Q: Which surface of the target does this binder cover? The target is a Type I restriction enzyme R protein N-terminal domain-containing protein from Flavobacteriia, and the binder is a nanobody.

Target: MVELNLPVAPLKLSKSGEAIHVVCLLRKKKIRLTPEEWVRQHVIHFVTAFRNYPEGLIKIEHGINIHALFRRCDLVLYDRKANSRIIVECKAPNISVSGLTFDQAAHYNQHLDADYLFLTNGIEHKIFKIDRDGKQLCQLEDLPYFEEL

Starting nanobody: EVQVVESGGGLVQPGGSLRLSCAASGFDFSDRRSYVAWYRQAPGNQHERVAIINSNGSGYYRDSVKGRFTISRDNAKNTGYLQMNSLKSEDTAVYYCATMKYYSISSPREYKYWGQGTQVTVSS

This is the structural model for those sequences.
């Protein structure tokens, strides 16, 4: 697996036949390790240990469809009032996150009404604040701390 | 100027317990951006992070110590702790406390202030 531009996560890996598995930091179950899952697990560790997001307020995504396919790799970070606040989109390290358009970010937000979008391939990171109308994005240098929401 | 002093190490039999302390000065634990981590280094090995606790008091642990070690912090005393239970011979190492402030995802780096370490020896 590629070394990421994220803090090292304390991941438990195992090999089953030809496949590599990881124990998910949130669900505590073995799942297949893909390059995208590698990124997602590191992001989970980053937001919990380094930005104070409670594990119980992070949901591994179940239904954001892009290109008419189910995607299980997205994360949603909630506040204590159960409002969705941050949409996280994780990509494999070899997939560029540069060039993401406003229309794609607006599409992510249509179903969740979040304030922030965090796009990452584990090497490059883009963080946007979505204005109150959902029509414009302001790129930020860093992900806000949970207490700043 | 930040200073860190570890204490509480010693010789203990397998299955025993120790509590390590990390006293910091020049560093404000009440700051939301503060983190306390414990690292250890056994002879011939590289440093490994054993546990880290964020400003909200949530601890995160290396798999080999989960369930046995508990990291905590007392922000009023500017002191971190590592409670080590059910110690095993493989826990023998010099233990270092690191205090950290701010980690930028856009330009990732760690600002660490370390002490001299405290020896933990688990032996019959």
């Amino acid at each position: 697996m590629v070394e990421l531009n994220l803090p090292v996560a304390p991941l438990k890996l195992s090999k089953s036949g030809e496949a590599i598995h990881v124990v998910c930091l949130l669900r505590k179950k073995k799942i297949r390790l893909t390059p995208e899952e590698w990124v997602r697990q590191h992001v989970i560790h980053f937001v919990t240990a380094f930005r104070n997001y409670p594990e119980g307020l992070i949901k591994i995504e179940h239904g954001i469809n892009i290109h008419a396919l189910f995607r299980r790799c997205d994360l949603v970070l909630y506040d204590r009032k159960a409002n969705s606040r941050i949409i996280v989109e994780c990509k494999a390290p070899n997939i560029s996150v540069s060039g993401l358009t406003f229309d794609q970010a607006a599409h992510y937000n249509q179903h969740l009404d979040a304030d922030y979008l965090f796009l990452t391939n584990g090497i490059e990171h883009k963080i946007f604040k979505i204005d109150r109308d959902g029509k414009q994005l302001c790129q930020l240098e860093d992900l806000p701390y949970f207490e700043e929401l | 100027e930040v200073q860190v002093v570890e204490s509480g190490g010693g010789l203990v039999q397998p299955g025993g317990s120790l509590r390590l302390s990390c006293a910091a000065s020049g560093f404000d634990f009440s700051d939301r951006r503060s983190y306390v981590a414990w690292y250890r280094q056994a002879p011939g090995n590289q440093h490994e992070r054993v546990a880290i606790i964020n400003s909200n008091g949530s601890g995160y642990y290396r798999d080999s110590v989960k369930g046995r070690f508990t990291i905590s912090r007392d922000n009023a005393k500017n002191t971190g702790y590592l409670q080590m239970n059910s110690l095993k011979s493989e826990d023998t190492a010099v233990y270092y406390c690191a205090t950290m402030k701010y980690y930028s995802i856009s330009s990732p780096r760690e600002y660490k202030y370390w002490g001299q370490g405290t020896q933990v020896t688990v032996s019959s």

A: It covers the target helix carrying H45, F46, T48, A49 and F50, nearby loops and strands, and an acidic patch at E147 and E148. All three CDRs take part. Every structure and outcome here comes from computation, with nothing measured. Numbering runs sequentially along each chain, without an antibody scheme.

Q: The first candidate combines Y60F in CDR2 with Y103W in CDR3. Y60 rests on target T48 and A49, and Y103 on target P7, F46 and F50. Would ordering it give me a better binder?

A: Yes, a far better one by prediction, and it becomes the template for further changes. F60 adds target H45, while W103 adds target N5 and L6 and keeps a backbone hydrogen bond to R51. Broader nonpolar packing may explain the gain, but this pair alone cannot show which change matters.

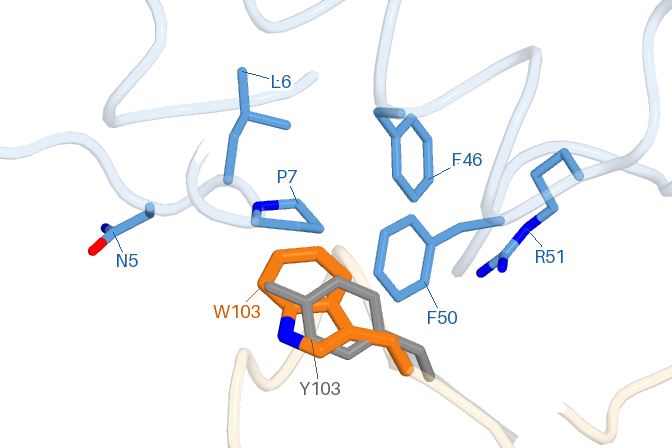
Y103W beside target N5, L6, P7, F46, F50 and R51, with the old side chain gray, the new one orange and target residues blue. Throughout, dashed lines are the polar contacts of just the one model drawn; the text counts only contacts that most of the models share.

Q: Binder N56 touches target N52 and hydrogen-bonds to E147. True or false: N56A would favor binding.

A: True, predicted binding improves, and A56 joins the template. Alanine still touches target N52 but gives up the hydrogen bond, and binder D63 loses its salt bridge to target K12. The contacts don't explain the gain, though the old hydrogen bond may barely repay the cost of shedding water.

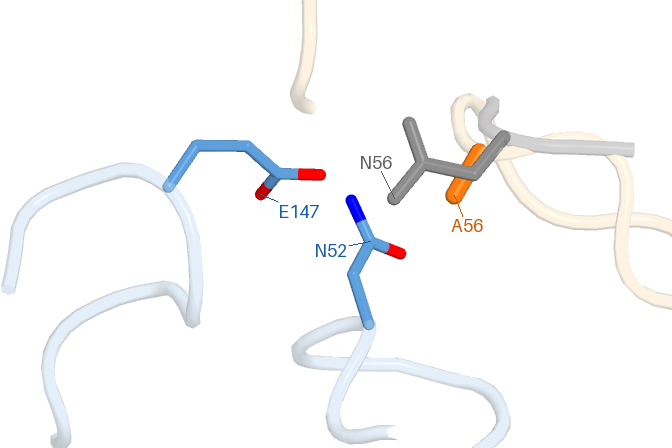
N56A beside target N52 and E147.

Q: Binder S55 hydrogen-bonds to target N52. If we make S55H, do we lose affinity?

A: Yes, predicted affinity falls, so serine stays. Histidine only grazes target N52, and binder N54 also loses its hydrogen bond to that residue. The ring probably disturbs a compact polar network.

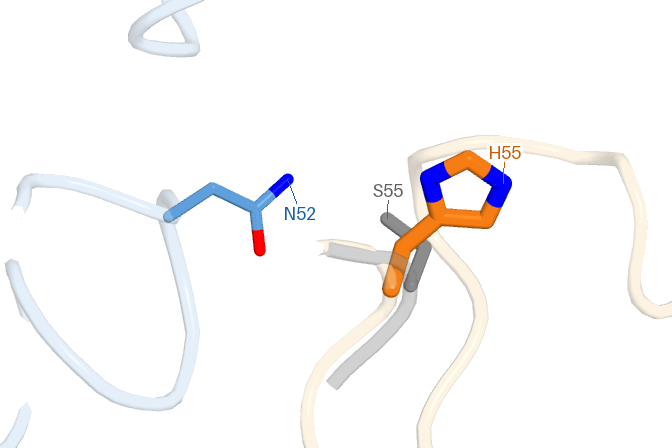
S55H beside target N52.

Q: Binder N54 hydrogen-bonds to target N52 and the backbone of T48. Is it true that N54H would impair recognition?

A: True, modelled recognition is severely impaired, and no reliable binding pose emerges. Histidine may be unable to reproduce the geometry with which the small amide reaches both partners.

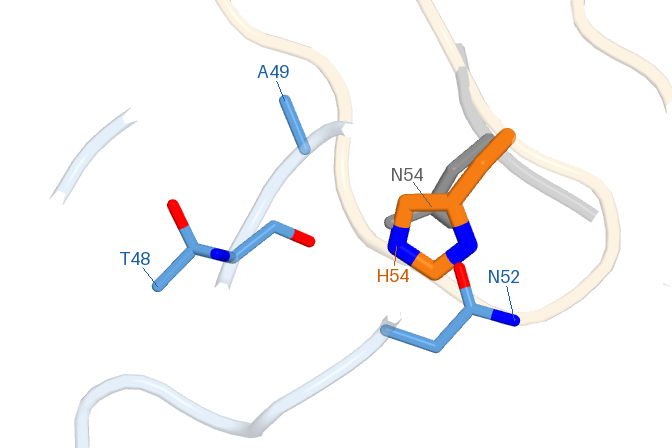
N54H laid onto the template's pose, beside target T48, A49 and N52.

Q: Take R32P, W103Y and I105L together. R32 lies against target Y145 and forms salt bridges with E147 and E148. W103 covers target L6, P7, F46 and F50, and I105 sits among target L6, F46, F118, H125 and D142. Is binding predicted to strengthen or weaken?

A: Neither; predicted binding stays about the same, and the template stands. Proline loses the salt bridges, tyrosine keeps tryptophan's contacts, and leucine loses only target L6. The salt bridges may contribute little, although the changes could offset one another.

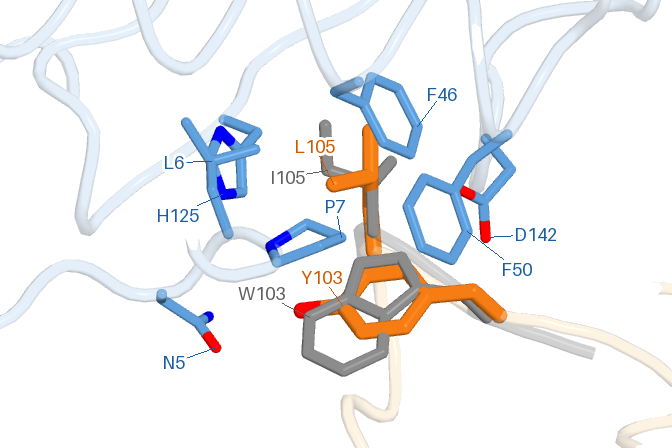
I105L and W103Y beside target N5, L6, P7, F46, F50, H125 and D142.

Q: What about S55D, Y61R and P108S? S55 bonds to target N52, Y61 skims target P10, and P108 rests on target N5. Would ordering this give me a better binder?

A: No, it is predicted to be far worse, with no dependable pose. Aspartate could upset the network around target N52, but the blame cannot be divided among the three changes.

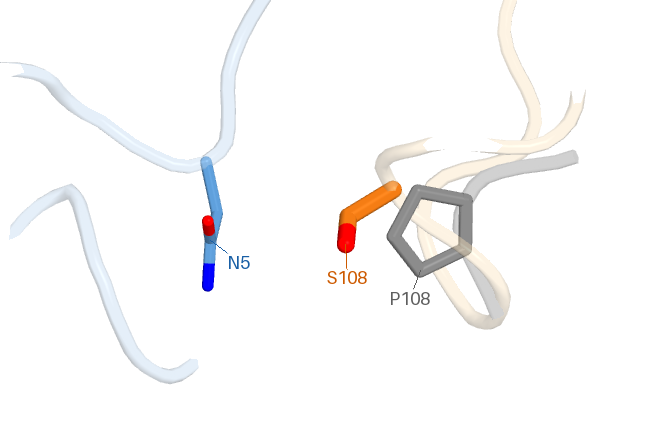
P108S beside target N5.

Q: Binder I105 nestles against target L6, F46, F118 and H125, its backbone bonded to D142. True or false: I105Y would favor binding.

A: False; it is expected to disfavor binding heavily, and the nanobody cannot be placed with confidence. This mostly nonpolar pocket is probably too small for a tyrosine ring.

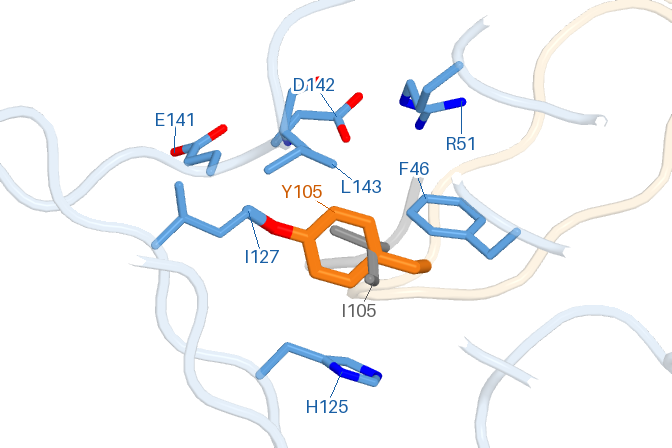
I105Y beside target F46, R51, H125, I127, E141, D142 and L143.

Q: If we make S55L, replacing the hydroxyl that bonds to target N52, do we lose affinity?

A: Yes, computed affinity falls sharply. Leucine hardly meets target N52, binder N54 again loses its bond there, and binder R32 loses packing against target Y145 and E147. As with histidine, a larger side chain seems to disrupt its neighbors while failing to replace serine's bond.

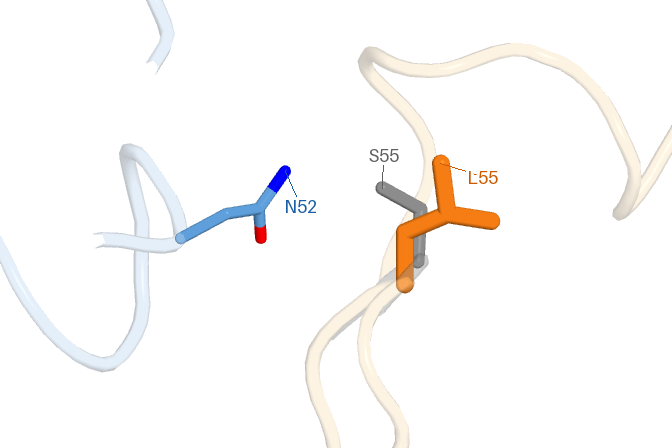
S55L beside target N52.

Q: Binder W103 covers target L6, P7, F46 and F50. Suppose I say W103Y alone would impair recognition. True?

A: Not true; predicted recognition stays steady, and the template keeps W103. Tyrosine loses target L6 but holds the rest, while binder I105 picks up target I127. Either ring seems sufficient, which points to Y60F as the likely source of the first candidate's gain.

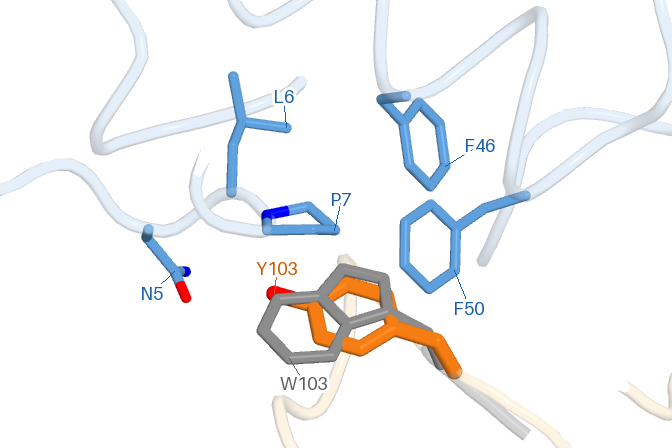
W103Y beside target N5, L6, P7, F46 and F50.

Q: Now pair F60Y with I105L. F60 lies on target H45, T48 and A49, and I105 fills the pocket by target L6 and F46. Is this predicted to strengthen or weaken binding?

A: It is predicted to weaken it, so neither change is kept. Tyrosine touches the same helix residues, and leucine loses target L6. Since I105L also appears in a neutral candidate, suspicion falls on the added hydroxyl, which may be costly to bury, though it is not isolated here.

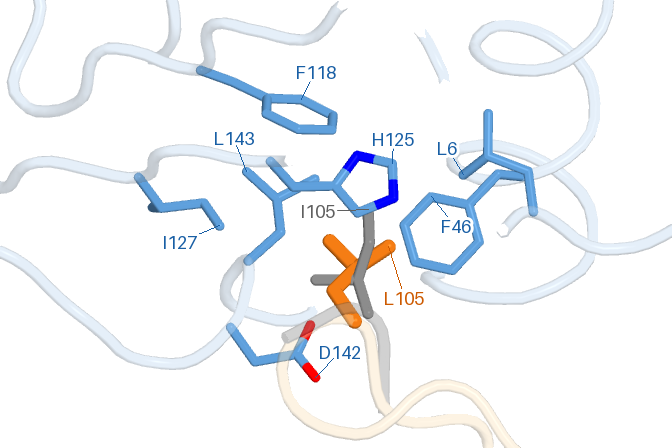
I105L beside target L6, F46, F118, H125, I127, D142 and L143.

Q: Binder Y35, in CDR1, touches target F50. W103 covers target L6, P7, F46 and F50, and binder R109 has no lasting contact. If we make Y35M, W103Y and R109K, do we lose affinity?

A: No, we gain predicted affinity, and all three enter the template. M35 reaches target A49 as well as F50, and binder N54 adds a bond to that alanine's backbone. Y103 loses target L6, and K109 has no steady partner either. Flexible methionine plausibly fits the helix better, but no candidate separates it from R109K.

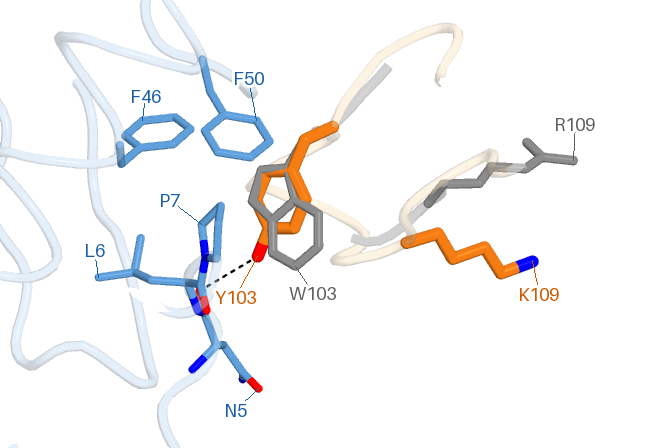
W103Y and R109K, with target N5, L6, P7, F46 and F50.

Q: Consider F60H, Y103Q and I105K. F60 covers target H45, T48 and A49, Y103 covers target P7, F46 and F50, and I105 occupies its pocket. Is it true that recognition would suffer?

A: True, predicted recognition suffers greatly, and no trustworthy pose remains. Putting polar or charged groups at three hydrophobic contacts probably removes too much packing at once.

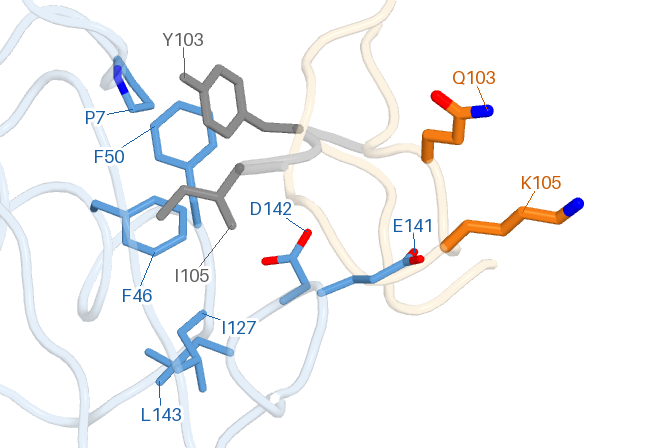
I105K and Y103Q laid onto the template's pose, beside target P7, F46, F50, I127 and D142.

Q: Binder M35 touches target A49 and F50, while N54 bonds to target N52 and the backbones of T48 and A49. Is M35K with N54Y predicted to strengthen or weaken binding?

A: It is predicted to weaken it greatly, with no settled pose to inspect. Lysine would bring charge to a nonpolar patch, and tyrosine would put bulk where histidine already fares badly. Either could be responsible.

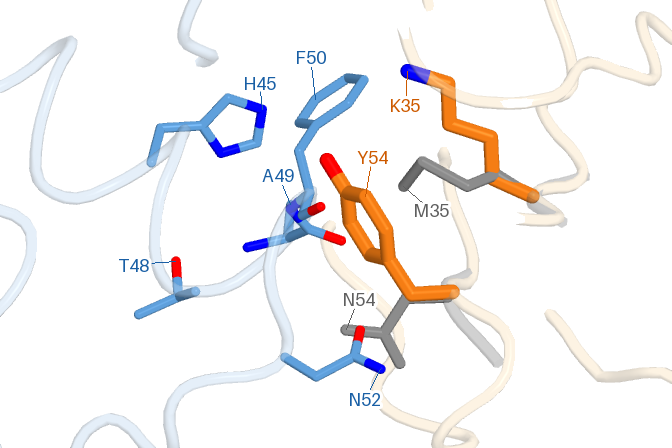
N54Y and M35K laid onto the template's pose, beside target H45, T48, A49, F50 and N52.

Q: Within CDR3, take Y103E, I105A and P108N. Y103 lies on target P7, F46 and F50, I105 fills the pocket, and P108 meets target N5. Would ordering this improve on the template?

A: No, it is expected to be a worse binder. E103 only brushes target R51 and D142, and A105 keeps just target F46 and the backbone bond to D142. N108 hydrogen-bonds to target N5 and touches L6, which may partly offset the lost packing.

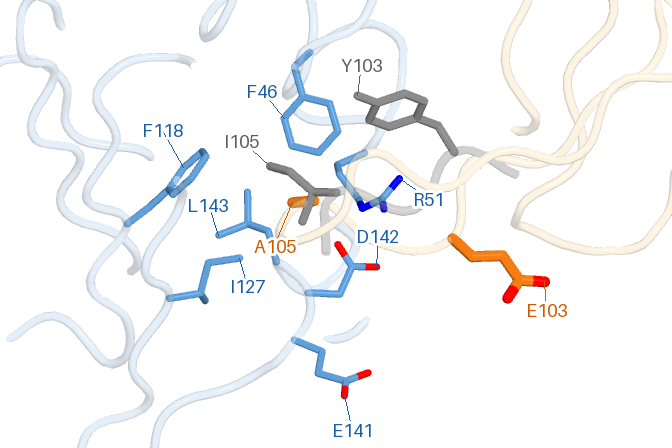
I105A and Y103E beside target F46, R51, F118, I127 and D142.

Q: Next come M35V, F60Y and I105T. M35 and F60 both touch target A49 on the helix, and I105 reaches target L6 and F118 in the pocket. True or false: these would favor binding.

A: False; modelled binding is much poorer. V35 loses target A49, and Y60 trades target H45 and A49 for E55. T105 gains hydrogen bonds along target E141 to L143 but loses L6 and F118. The new polar bonds apparently cannot repay packing lost across three sites.

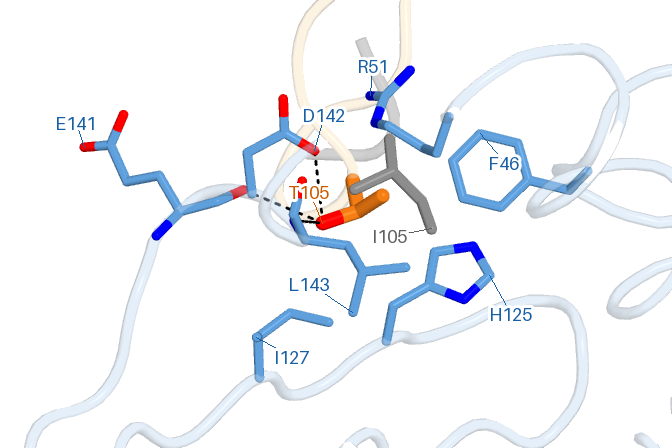
I105T beside target F46, H125, I127, E141, D142 and L143.

Q: Binder R32 lies along target Y145 and E147 and pairs with E148, while I105 holds the pocket around target F46. Would ordering R32N with I105N give me a better binder?

A: No, a far worse one by prediction. N32 keeps only faint contacts. N105 reaches target I127 but loses L6 and F118, and its backbone bond moves from target D142 to H125. Because an earlier candidate tolerates losing R32, a polar amide in the pocket is the likelier cause.

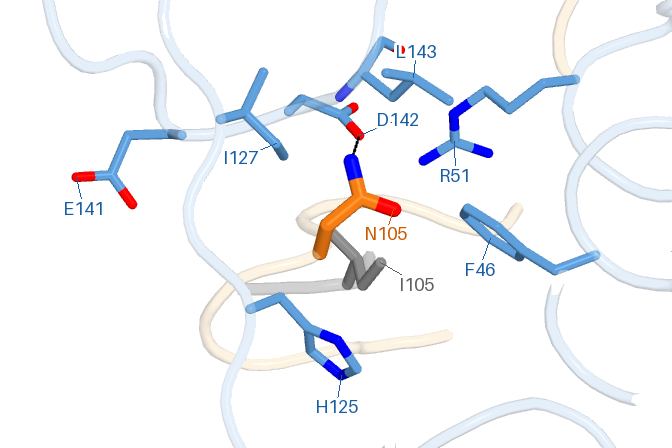
I105N beside target F46, H125, I127, E141, D142 and L143.

Q: Binder I52 touches target F50, and F60 spans target H45, T48 and A49. True or false: I52M with F60T would favor binding.

A: False; predicted binding drops steeply, and the template stands. M52 still meets target F50, but T60 scarcely reaches target H45. Losing the ring's coverage of the helix is the probable cause, though I52M may contribute.

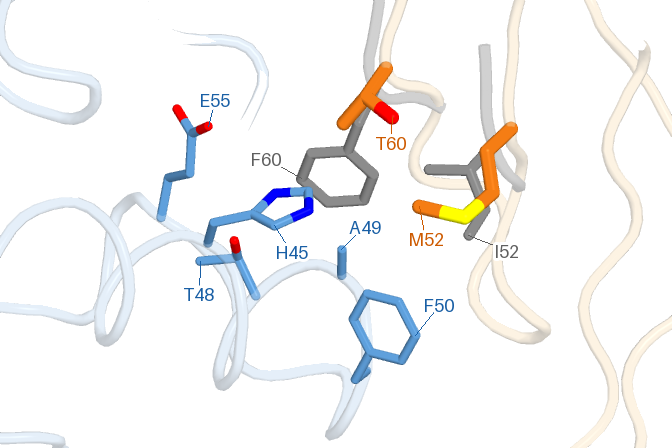
F60T and I52M beside target H45, T48, A49, F50 and E55.

Q: Which design comes out best overall?

A: The template carrying Y35M, N56A, Y60F and R109K, with position 103 back at tyrosine. It is predicted to bind far better than the start, and its interface is modelled with confidence.

Its sequence: EVQVVESGGGLVQPGGSLRLSCAASGFDFSDRRSMVAWYRQAPGNQHERVAIINSAGSGFYRDSVKGRFTISRDNAKNTGYLQMNSLKSEDTAVYYCATMKYYSISSPKEYKYWGQGTQVTVSS

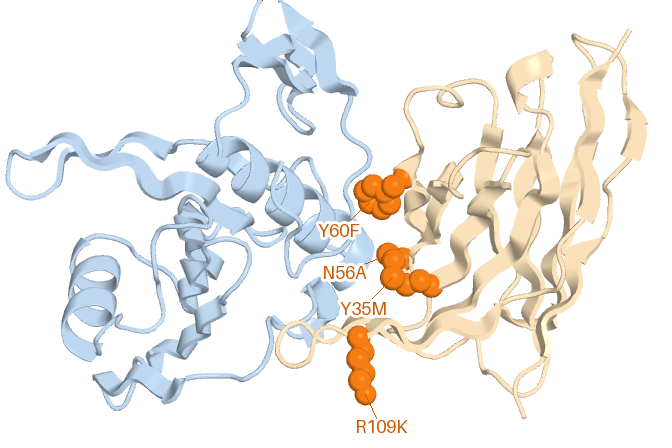
The whole final complex, with the target pale blue, the binder pale orange and side chains that differ from the start as orange spheres.

Q: So what does this target want from a binder?

A: The predictions favor well-fitted hydrophobic side chains around its helix. On the binder, that means phenylalanine at 60, tyrosine or tryptophan at 103, and probably methionine at 35. Isoleucine at 105 suits the pocket by target F46 and F118, where leucine may be tolerated.

Around target N52, they favor small binder residues: N54 and S55 for hydrogen bonds, and alanine at 56. The salt bridges from binder R32 appear less important.

They argue against bulk at binder positions 54, 55 and 105. With less certainty, because those changes come in combinations, they also argue against tyrosine or a small side chain at 60, and against replacing the hydrophobic contacts at 35, 103 and 105 with charged or strongly polar groups.